Scientist: The target is an Asp23/Gls24 family envelope stress response protein from Mogibacterium: MQVLNKSHYGAINITKQVMNKLVLDELLKYEDIVFPCSQTGKPLKKGFFSGINELLSSIEIHEAANGTYIVFYIIVKFGESINEISNAIFDSIERDFEMFSLVKPVEIKACIKGVQAEHLTRRDVEVIRTNE

The starting antibody Fv is: VH: QVQLVQSGAEVKKPGASVKVSCKGSGYTLTSDFLHWVRQAPGQRLEWIGEIIPAIRHAKYNQKFKGRVTLTVDISASTAYMELSSLRSEDTAVYYCARLGSFGQFDIWGQGTLVTVSS VL: DVVMTQSPLSLPVTPGEPASISCRSSQSLDYSLLLPNLNWYLQKPGQSPQLLIYGAFFRASGVPDRFSGSGSGTDFTLKISRVEAEDVGVYYCMQADERPYTFGQGTKVEIK

Predicted complex (target, then binder):
């Protein structure tokens, strides 16, 4: 966290860090069925020395004039419903934002980059929730 | 007001099964993770497992794996815990509980006493 | 499994006096993204457990401000600044950082 002037920049930086961690925490609750990945579908892991820093690259927060846009990149276990998982995660993120008095995201996008069975099969599926 | 209301006390013989229900009211069951916890007489609380109602995915404490099944009926806003091959050491009060965003059980059912005796 | 160890296990108190309960985990709970996944519950006689403190520090809704939580890493503390008669019961700490979620042994608080 940077020392900023007492303007909007300081509040924006702190808020963005909180949003990233809230989203990541929700993904990690689905251990064994949801696996955070890079934009190219590379599985990411919590490093012993790096902690959660690599995992955070699975999440993008974009703040526009009309509000906040969230994107996250995941691999899903074979046999699970992509739509049901994505919507459950969306519900949880929106609830967390409300709990932290954050404005509800304008859009949340789940990017499904793969399905994990015996082998990882590449996918390019998006599930999107848009609020007004 | 958000509530979890459980089914009534049960008396079972060893080797039988029991199915405890947990009905949610005042909120949408699919918006939260639901957990099951038990407490044997004079013992600490013990986590049994969890279910994600929205996707019907359950995860169990390995101690109970193979004997416990967690299910949900979304239309009835009711979750179920079934424990099979009952033993006398399974005598306990069984609770369902809602998991909050910070890993806390913020709402608990009233508990269901299950007594296993010959 | 993460082992949670409470002390003392029995805590007779005089009304109006402070009380302090310790909880230690067998591994650090600081791996949580925002807050320690360490919670405190009170189970009053004949009742379900009720949430007192979550995230090691924050009081649940309706919990009086005489209750406070502190700690980090492996060592956590619940304090009651002035014990009241309604505070009797068994206090449990719980970690939710790693499955299976695990509870401490409980600390029975009673009026002497």
């Amino acid at each position: 966290m940077q020392v900023l002037n007492k303007s909007h920049y300081g509040a924006i930086n702190i808020t963005k860090q909180v949003m990233n961690k809230l989203v990541l925490d929700e993904l990690l609750k689905y251990e064994d069925i949801v696996f955070p990945c890079s934009q190219t579908g590379k599985p990411l892991k919590k490093g012993f020395f790096s902690g959660i820093n690599e995992l955070l690259s699975s999440i993008e927060i974009h703040e526009a004039a009309n509000g906040t846009y969230i994107v996250f990149y995941i691999i899903v276990k074979f046999g699970e419903s992509i739509n049901e998982i994505s919507n459950a995660i969306f519900d949880s993120i929106e609830r967390d934002f409300e709990m932290f008095s954050l404005v509800k995201p304008v859009e949340i996008k789940a990017c499904i980059k793969g399905v994990q069975a015996e082998h990882l099969t590449r996918r390019d599926v998006e599930v999107i929730r848009t609020n007004e | 007001q958000v509530q979890l209301v459980q089914s009534g006390a049960e008396v079972k013989k060893p080797g039988a099964s029991v199915k405890v229900s947990c009905k949610g009211s005042g909120y949408t069951l699919t918006s939260d993770f639901l957990h099951w916890v038990r407490q044997a007489p004079g013992q600490r609380l013990e986590w049994i497992g969890e279910i994600i109602p929205a996707i019907r995915h359950a995860k169990y404490n390995q101690k109970f794996k193979g004997r416990v099944t967690l299910t949900v009926d979304i239309s009835a806003s009711t979750a179920y815990m079934e424990l099979s091959s009952l033993r006398s050491e399974d005598t306990a009060v069984y609770y369902c509980a809602r998991l909050g965003s910070f890993g806390q059980f913020d709402i608990w059912g009233q508990g269901t006493l299950v007594t296993v005796s010959s | 499994d993460v082992v949670m160890t409470q002390s003392p296990l029995s805590l007779p108190v005089t009304p109006g006096e402070p009380a302090s309960i310790s909880c230690r985990s067998s591994q650090s709970l600081d791996y949580s993204l925002l807050l320690p996944n360490l919670n405190w519950y009170l189970q009053k006689p004949g009742q379900s457990p009720q949430l007192l403190i979550y995230g090691a520090f924050f009081r649940a809704s309706g919990v009086p401000d005489r209750f406070s939580g502190s700690g980090s890493g492996t060592d956590f503390t619940l304090k009651i600044s002035r014990v009241e008669a309604e505070d009797v019961g068994v206090y449990y700490c719980m970690q939710a950082d790693e499955r299976p979620y695990t509870f401490g042994q409980g600390t029975k608080v009673e009026i002497k």

All structures and binding effects here come from computational prediction, not laboratory measurement.

The first trial is H:F102W, with H: and L: marking the antibody's heavy and light chains, each numbered sequentially, and target residues unprefixed. Would it make the binder better?

Colleague: Probably not; predicted binding looks unchanged, so the starting design remains the reference, our best so far. In CDR-H3, H:Phe102 rests against target Met99 and Phe100. Tryptophan keeps Phe100 and trades Met99 for Leu22, while L:Phe57 picks up His8. This hydrophobic patch seems to accept either ring.

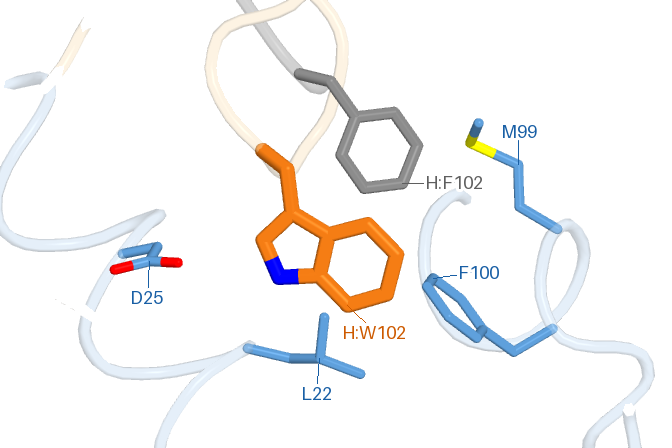
H:F102W is shown with the old side chain in gray, the new one in orange, and target Leu22, Asp25, Met99 and Phe100 in blue. These views use one predicted model apiece and draw its polar contacts as dashes; the text goes by what most predictions agree on, which may be fewer bonds.

Scientist: Does binding rise after H:G103S?

Colleague: Yes, it rises in the prediction, and this variant becomes the reference. Neither residue at this CDR-H3 position holds a lasting target contact. H:Ser31 even loses its backbone hydrogen bond to Arg95, and H:Ile55 lets go of Tyr30 and Glu84, so the contacts don't explain the gain. Serine, being less flexible than glycine, may steady the loop.

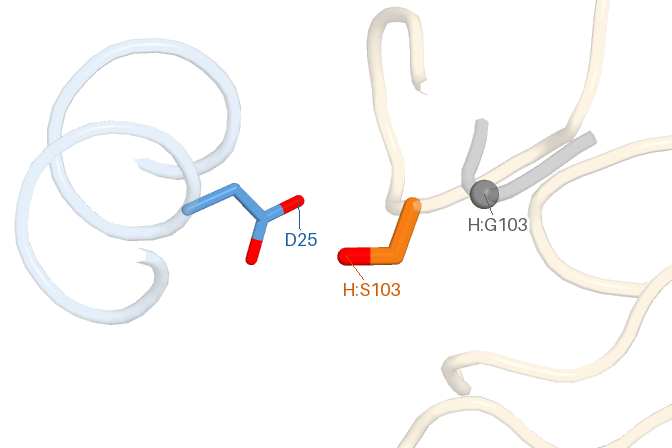
H:G103S is shown with target Asp25.

Scientist: Is the H:F102Y variant likely to gain or lose affinity?

Colleague: Likely neither; predicted affinity holds, and the reference stays. In this reference, H:Phe102 lies against Leu22 and Phe100. With tyrosine the pose shifts and the ring meets Met99 and Phe100. H:Ile55 regains Tyr30 and Glu84, and H:Lys59 settles against Asp32. The added hydroxyl appears tolerated but brings no evident advantage.

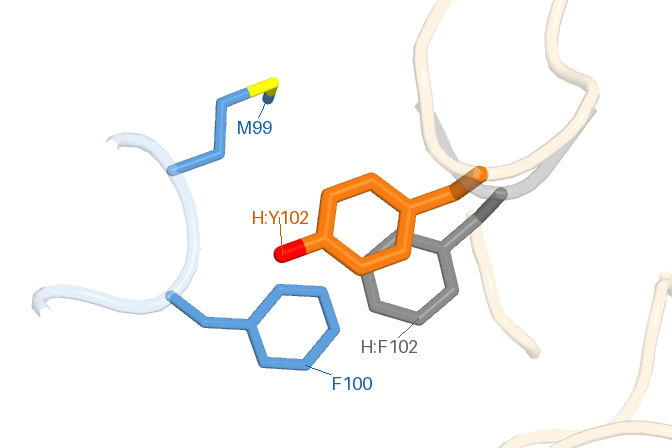
H:F102Y is shown with target Met99 and Phe100, the old binder overlaid on the new pose.

Scientist: How would you describe the impact of L:D30V on binding?

Colleague: Negligible, according to the prediction, so the mutation is not kept. L:Asp30 in CDR-L1 has no regular partner on the target, and valine only grazes Lys46. H:Ser31 recovers its backbone bond to Arg95 and H:Ile55 its contact with Glu84, without clear benefit. The position seems peripheral.

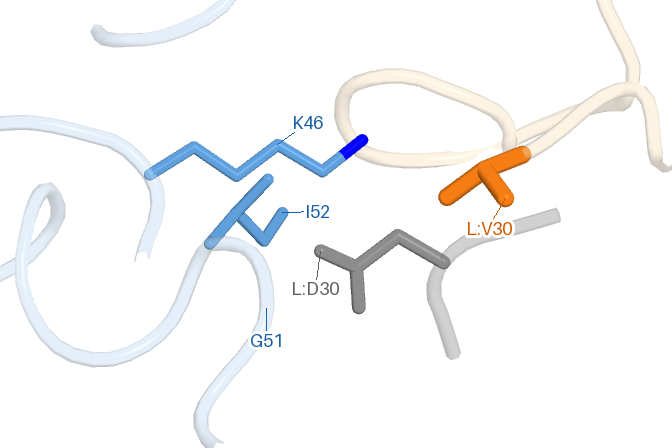
L:D30V is shown with target Lys46, Gly51 and Ile52.

Scientist: Does binding survive L:L34Y intact?

Colleague: Yes, it is predicted to stay intact, though no better, and the reference is unchanged. L:Leu34 in CDR-L1 leans on Lys21, whereas tyrosine merely brushes Lys6, Tyr9 and Gln17. That suggests the Lys21 contact alone is worth little in this reference.

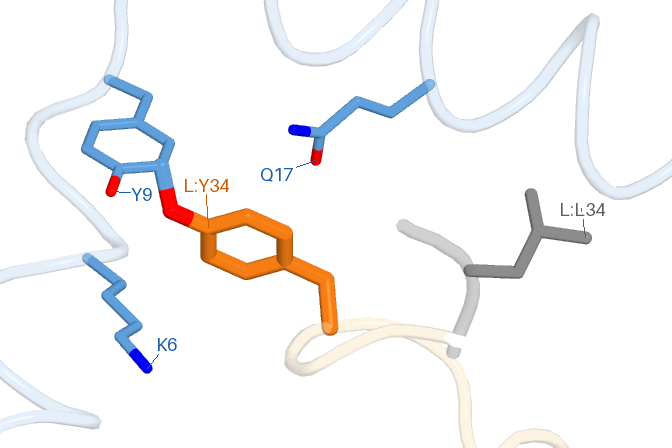
L:L34Y is shown with target Lys6, Tyr9 and Gln17, the old binder overlaid on the new pose.

Scientist: Consider H:R98D. Does it raise, lower or preserve binding?

Colleague: It lowers predicted binding, so arginine stays. Neither side chain engages the target consistently, which leaves the result unexplained by contacts. H:Arg98 sits at the base of CDR-H3, where arginine often supports the loop's shape, and reversing its charge may disturb that support.

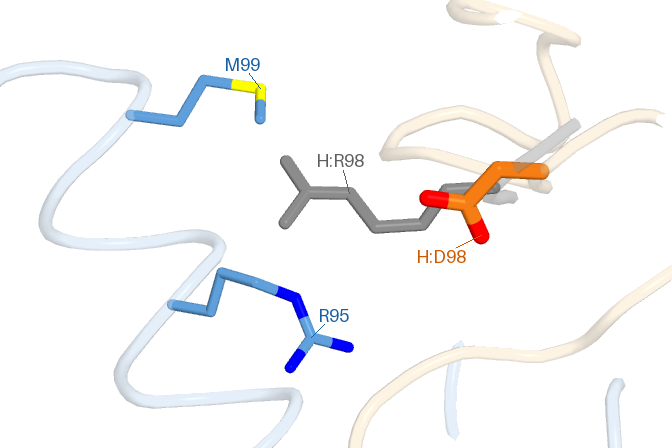
H:R98D is shown with target Arg95 and Met99.

Scientist: Would L:Y31R make the binder better?

Colleague: Probably, yes, and by a large predicted margin. It joins H:G103S in the new reference. L:Tyr31 in CDR-L1 has no stable target contact, and arginine only skims Asp25, Leu28 and Ile52, but neighboring L:Ser32 gains a hydrogen bond to Asp25. A positive charge near that acidic residue may help seat the loop, although such light contacts hardly account for the size of the gain.

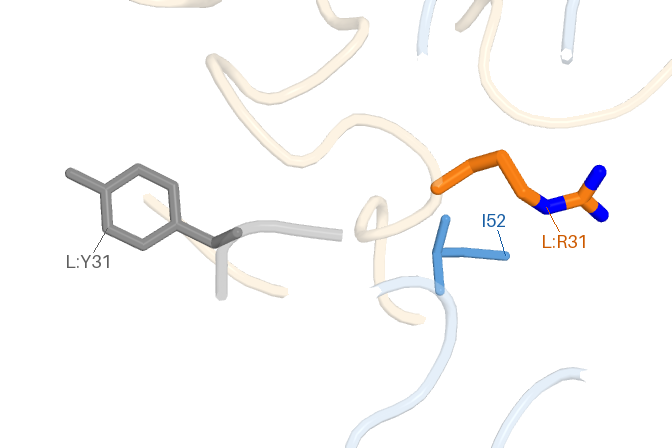
L:Y31R is shown with target Ile52, the old binder overlaid on the new pose.

Scientist: Does binding rise after L:P100S?

Colleague: No, it falls steeply in the prediction, and the reference keeps proline. Neither residue at this CDR-L3 position stays in touch with the target, yet contacts change elsewhere. L:Ser32 loses its bond to Asp25, L:Leu34 loses Leu22, and L:Leu33 exchanges Leu56 for Asp25, while L:Arg99 adds packing against Lys29. Proline's rigidity may help hold the light-chain loops in a favorable arrangement.

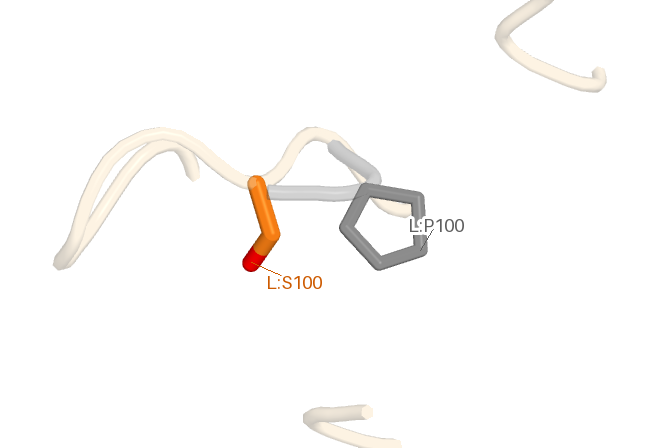
L:P100S is shown with the old binder overlaid on the new pose and no target residue near enough to draw.

Scientist: Is the H:S31R variant likely to gain or lose affinity?

Colleague: It is expected to lose affinity, so serine stays. H:Ser31 in CDR-H1 sits against Asp91 and makes a backbone hydrogen bond to Arg95. Arginine keeps the Asp91 contact but forms no salt bridge and loses the hydrogen bond. Farther off, L:Leu33 moves from Leu56 to Asp25, and L:Leu34 reaches Phe100. A long, positive side chain may fit poorly beside Arg95.

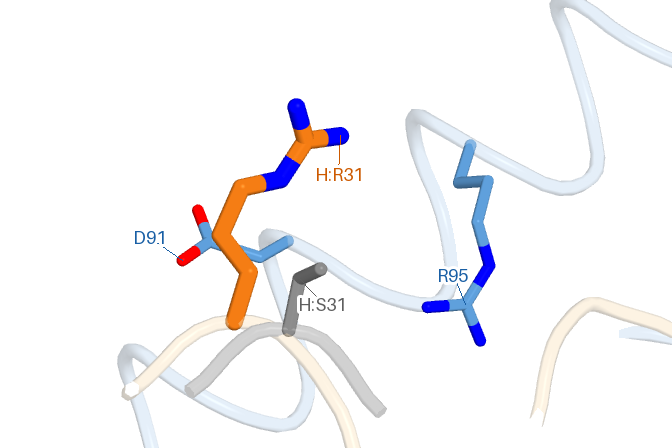
H:S31R is shown with target Asp91 and Arg95.

Scientist: How would you describe the impact of H:I55T?

Colleague: Negative, as modelled, and the reference stands. H:Ile55 in CDR-H2 nestles against Ile33, Glu84 and Ile85. Of these, threonine retains only Ile85, and it picks up Glu80; L:Leu33 again swaps Leu56 for Asp25. The smaller, more polar side chain probably covers the target's isoleucines less well.

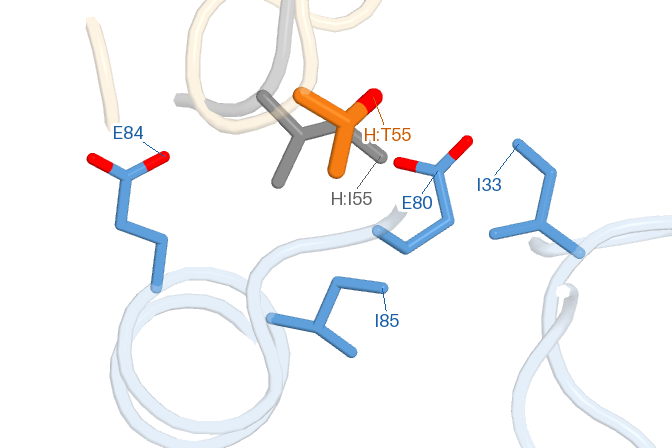
H:I55T is shown with target Ile33, Glu80, Glu84 and Ile85.

Scientist: Does binding survive H:F102L intact?

Colleague: Yes, computed binding is about the same, so the reference retains phenylalanine. Its ring now touches Leu22, Met99 and Phe100, and leucine keeps Met99 and Phe100. Meanwhile L:Arg31 gains a salt bridge to target Glu31, and H:Ile55 loses Ile33. Taken with tryptophan and tyrosine, this suggests that hydrophobic bulk is enough here, with or without a ring.

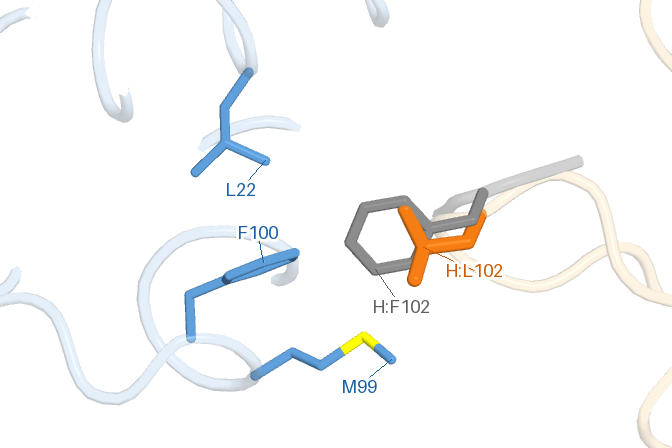
H:F102L is shown with target Leu22, Met99 and Phe100.

Scientist: Consider H:D32Y. Does it raise, lower or preserve binding?

Colleague: It raises predicted binding greatly and is carried into the reference. H:Asp32 in CDR-H1 forms a salt bridge with Arg95, and tyrosine packs against that same arginine instead. An exposed salt bridge can be worth little, because both charges must shed water to pair. A broad aromatic ring may cover the arginine at a lower cost.

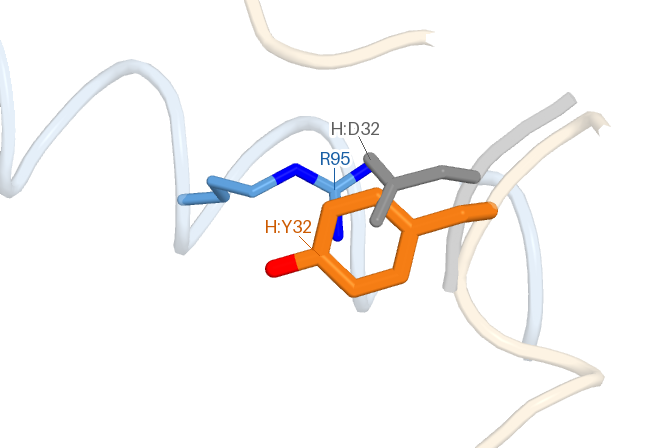
H:D32Y is shown with target Arg95.

Scientist: Would L:S32H make the binder better?

Colleague: Probably not; modelled binding looks unchanged, and serine stays. L:Ser32 in CDR-L1 hydrogen-bonds to Asp25, whereas histidine makes only glancing contact with Lys46 and Ile52. L:Leu33 leaves Asn53 and Leu56 for Asp25. The serine's bond therefore seems dispensable in this reference.

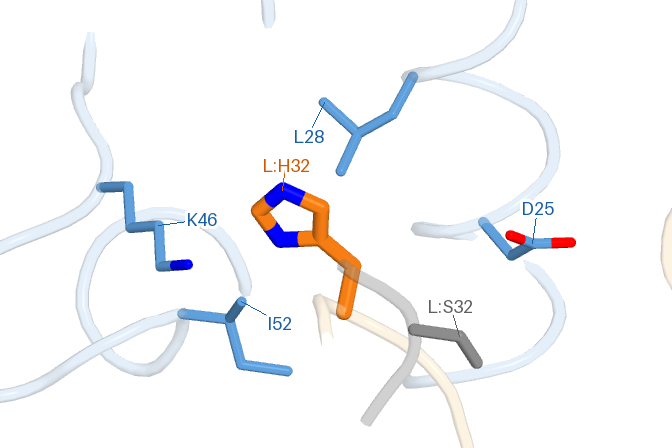
L:S32H is shown with target Asp25, Leu28, Lys46 and Ile52.

Scientist: Does binding rise after H:S101D?

Colleague: No, it is predicted to fall sharply, so the reference is unchanged. H:Ser101 in CDR-H3 hydrogen-bonds to Asp96. Aspartate presses against Arg95 and Asp96, with a salt bridge to Arg95 and a backbone hydrogen bond to Lys29. H:Tyr32 also gains a hydrogen bond to Arg95, while L:Tyr54 loses Met99. However, the new negative charge lies close to Glu26 and Asp96, and that repulsion probably outweighs the added contacts.

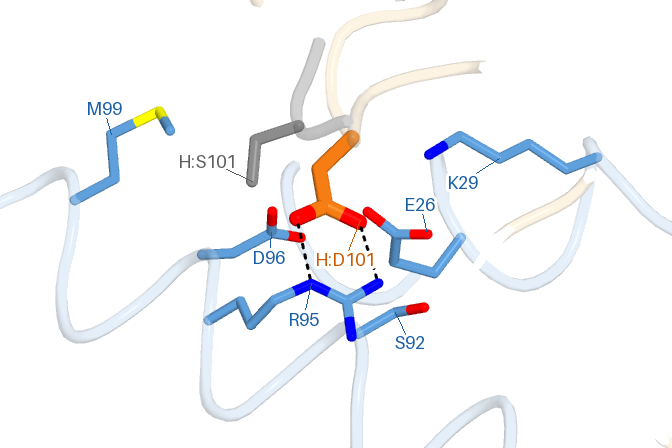
H:S101D is shown with target Glu26, Lys29, Ser92, Arg95, Asp96 and Met99.

Scientist: Is the L:L34E variant likely to gain or lose affinity?

Colleague: It is predicted to lose affinity, and leucine stays. L:Leu34 now lies against Val18, Lys21 and Leu22 on a target helix, where glutamate finds no lasting contact. H:Ile55 also loses Glu84, H:Lys59 its bond to the Glu31 backbone, and L:Ser32 its bond to Asp25. A charged group probably suits this largely nonpolar surface poorly. The tolerated tyrosine is uncharged, and it replaces a leucine that touches only Lys21.

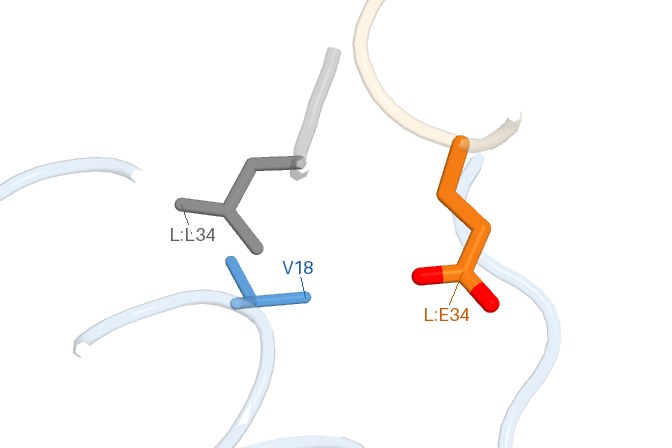
L:L34E is shown with target Val18, the old binder overlaid on the new pose.

Scientist: Which design ranks best overall?

Colleague: The one carrying H:D32Y + H:G103S + L:Y31R. It is predicted to bind far better than the start, with a confidently modelled interface. Its sequence is: VH: QVQLVQSGAEVKKPGASVKVSCKGSGYTLTSYFLHWVRQAPGQRLEWIGEIIPAIRHAKYNQKFKGRVTLTVDISASTAYMELSSLRSEDTAVYYCARLGSFSQFDIWGQGTLVTVSS VL: DVVMTQSPLSLPVTPGEPASISCRSSQSLDRSLLLPNLNWYLQKPGQSPQLLIYGAFFRASGVPDRFSGSGSGTDFTLKISRVEAEDVGVYYCMQADERPYTFGQGTKVEIK

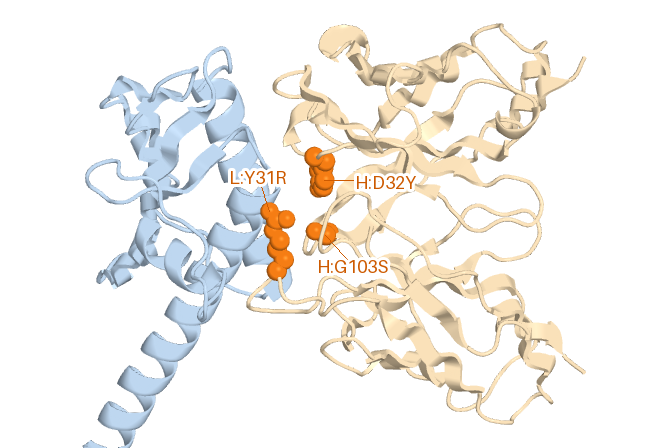
The final complex is shown with the target in pale blue, the binder in pale orange, and the side chains that differ from the start as orange spheres.

Scientist: What does this target want from a binder?

Colleague: The predictions favor hydrophobic cover for its helices. H:Phe102 meets Leu22, Met99 and Phe100, helped by L:Leu35 and L:Tyr54, and tryptophan, tyrosine or leucine serves about equally in its place. L:Leu34 covers Val18, Lys21 and Leu22, while L:Leu33 reaches Ile52 and Leu56. Around Tyr30, Ile33 and Ile85, the packing comes from H:Phe33, H:Ile52, H:His57 and H:Ile55, where isoleucine is preferred to threonine.

Near Asp91, Arg95 and Asp96, they favor neutral side chains: small, polar H:Ser31 and H:Ser101, and aromatic H:Tyr32. The acidic loop residues Glu31 and Asp32 pair with L:Arg99 and H:Lys59, though no trial varies those partners. The predictions also favor L:Arg31, H:Ser103, H:Arg98 and L:Pro100, which touch the target little if at all and may act through loop shape or placement.

They argue against an acid in place of H:Ser101, H:Arg98 or L:Leu34, an arginine in place of H:Ser31, and a serine in place of L:Pro100. On this target, a possible salt bridge is not reason enough to add a charge, especially where like charges lie nearby.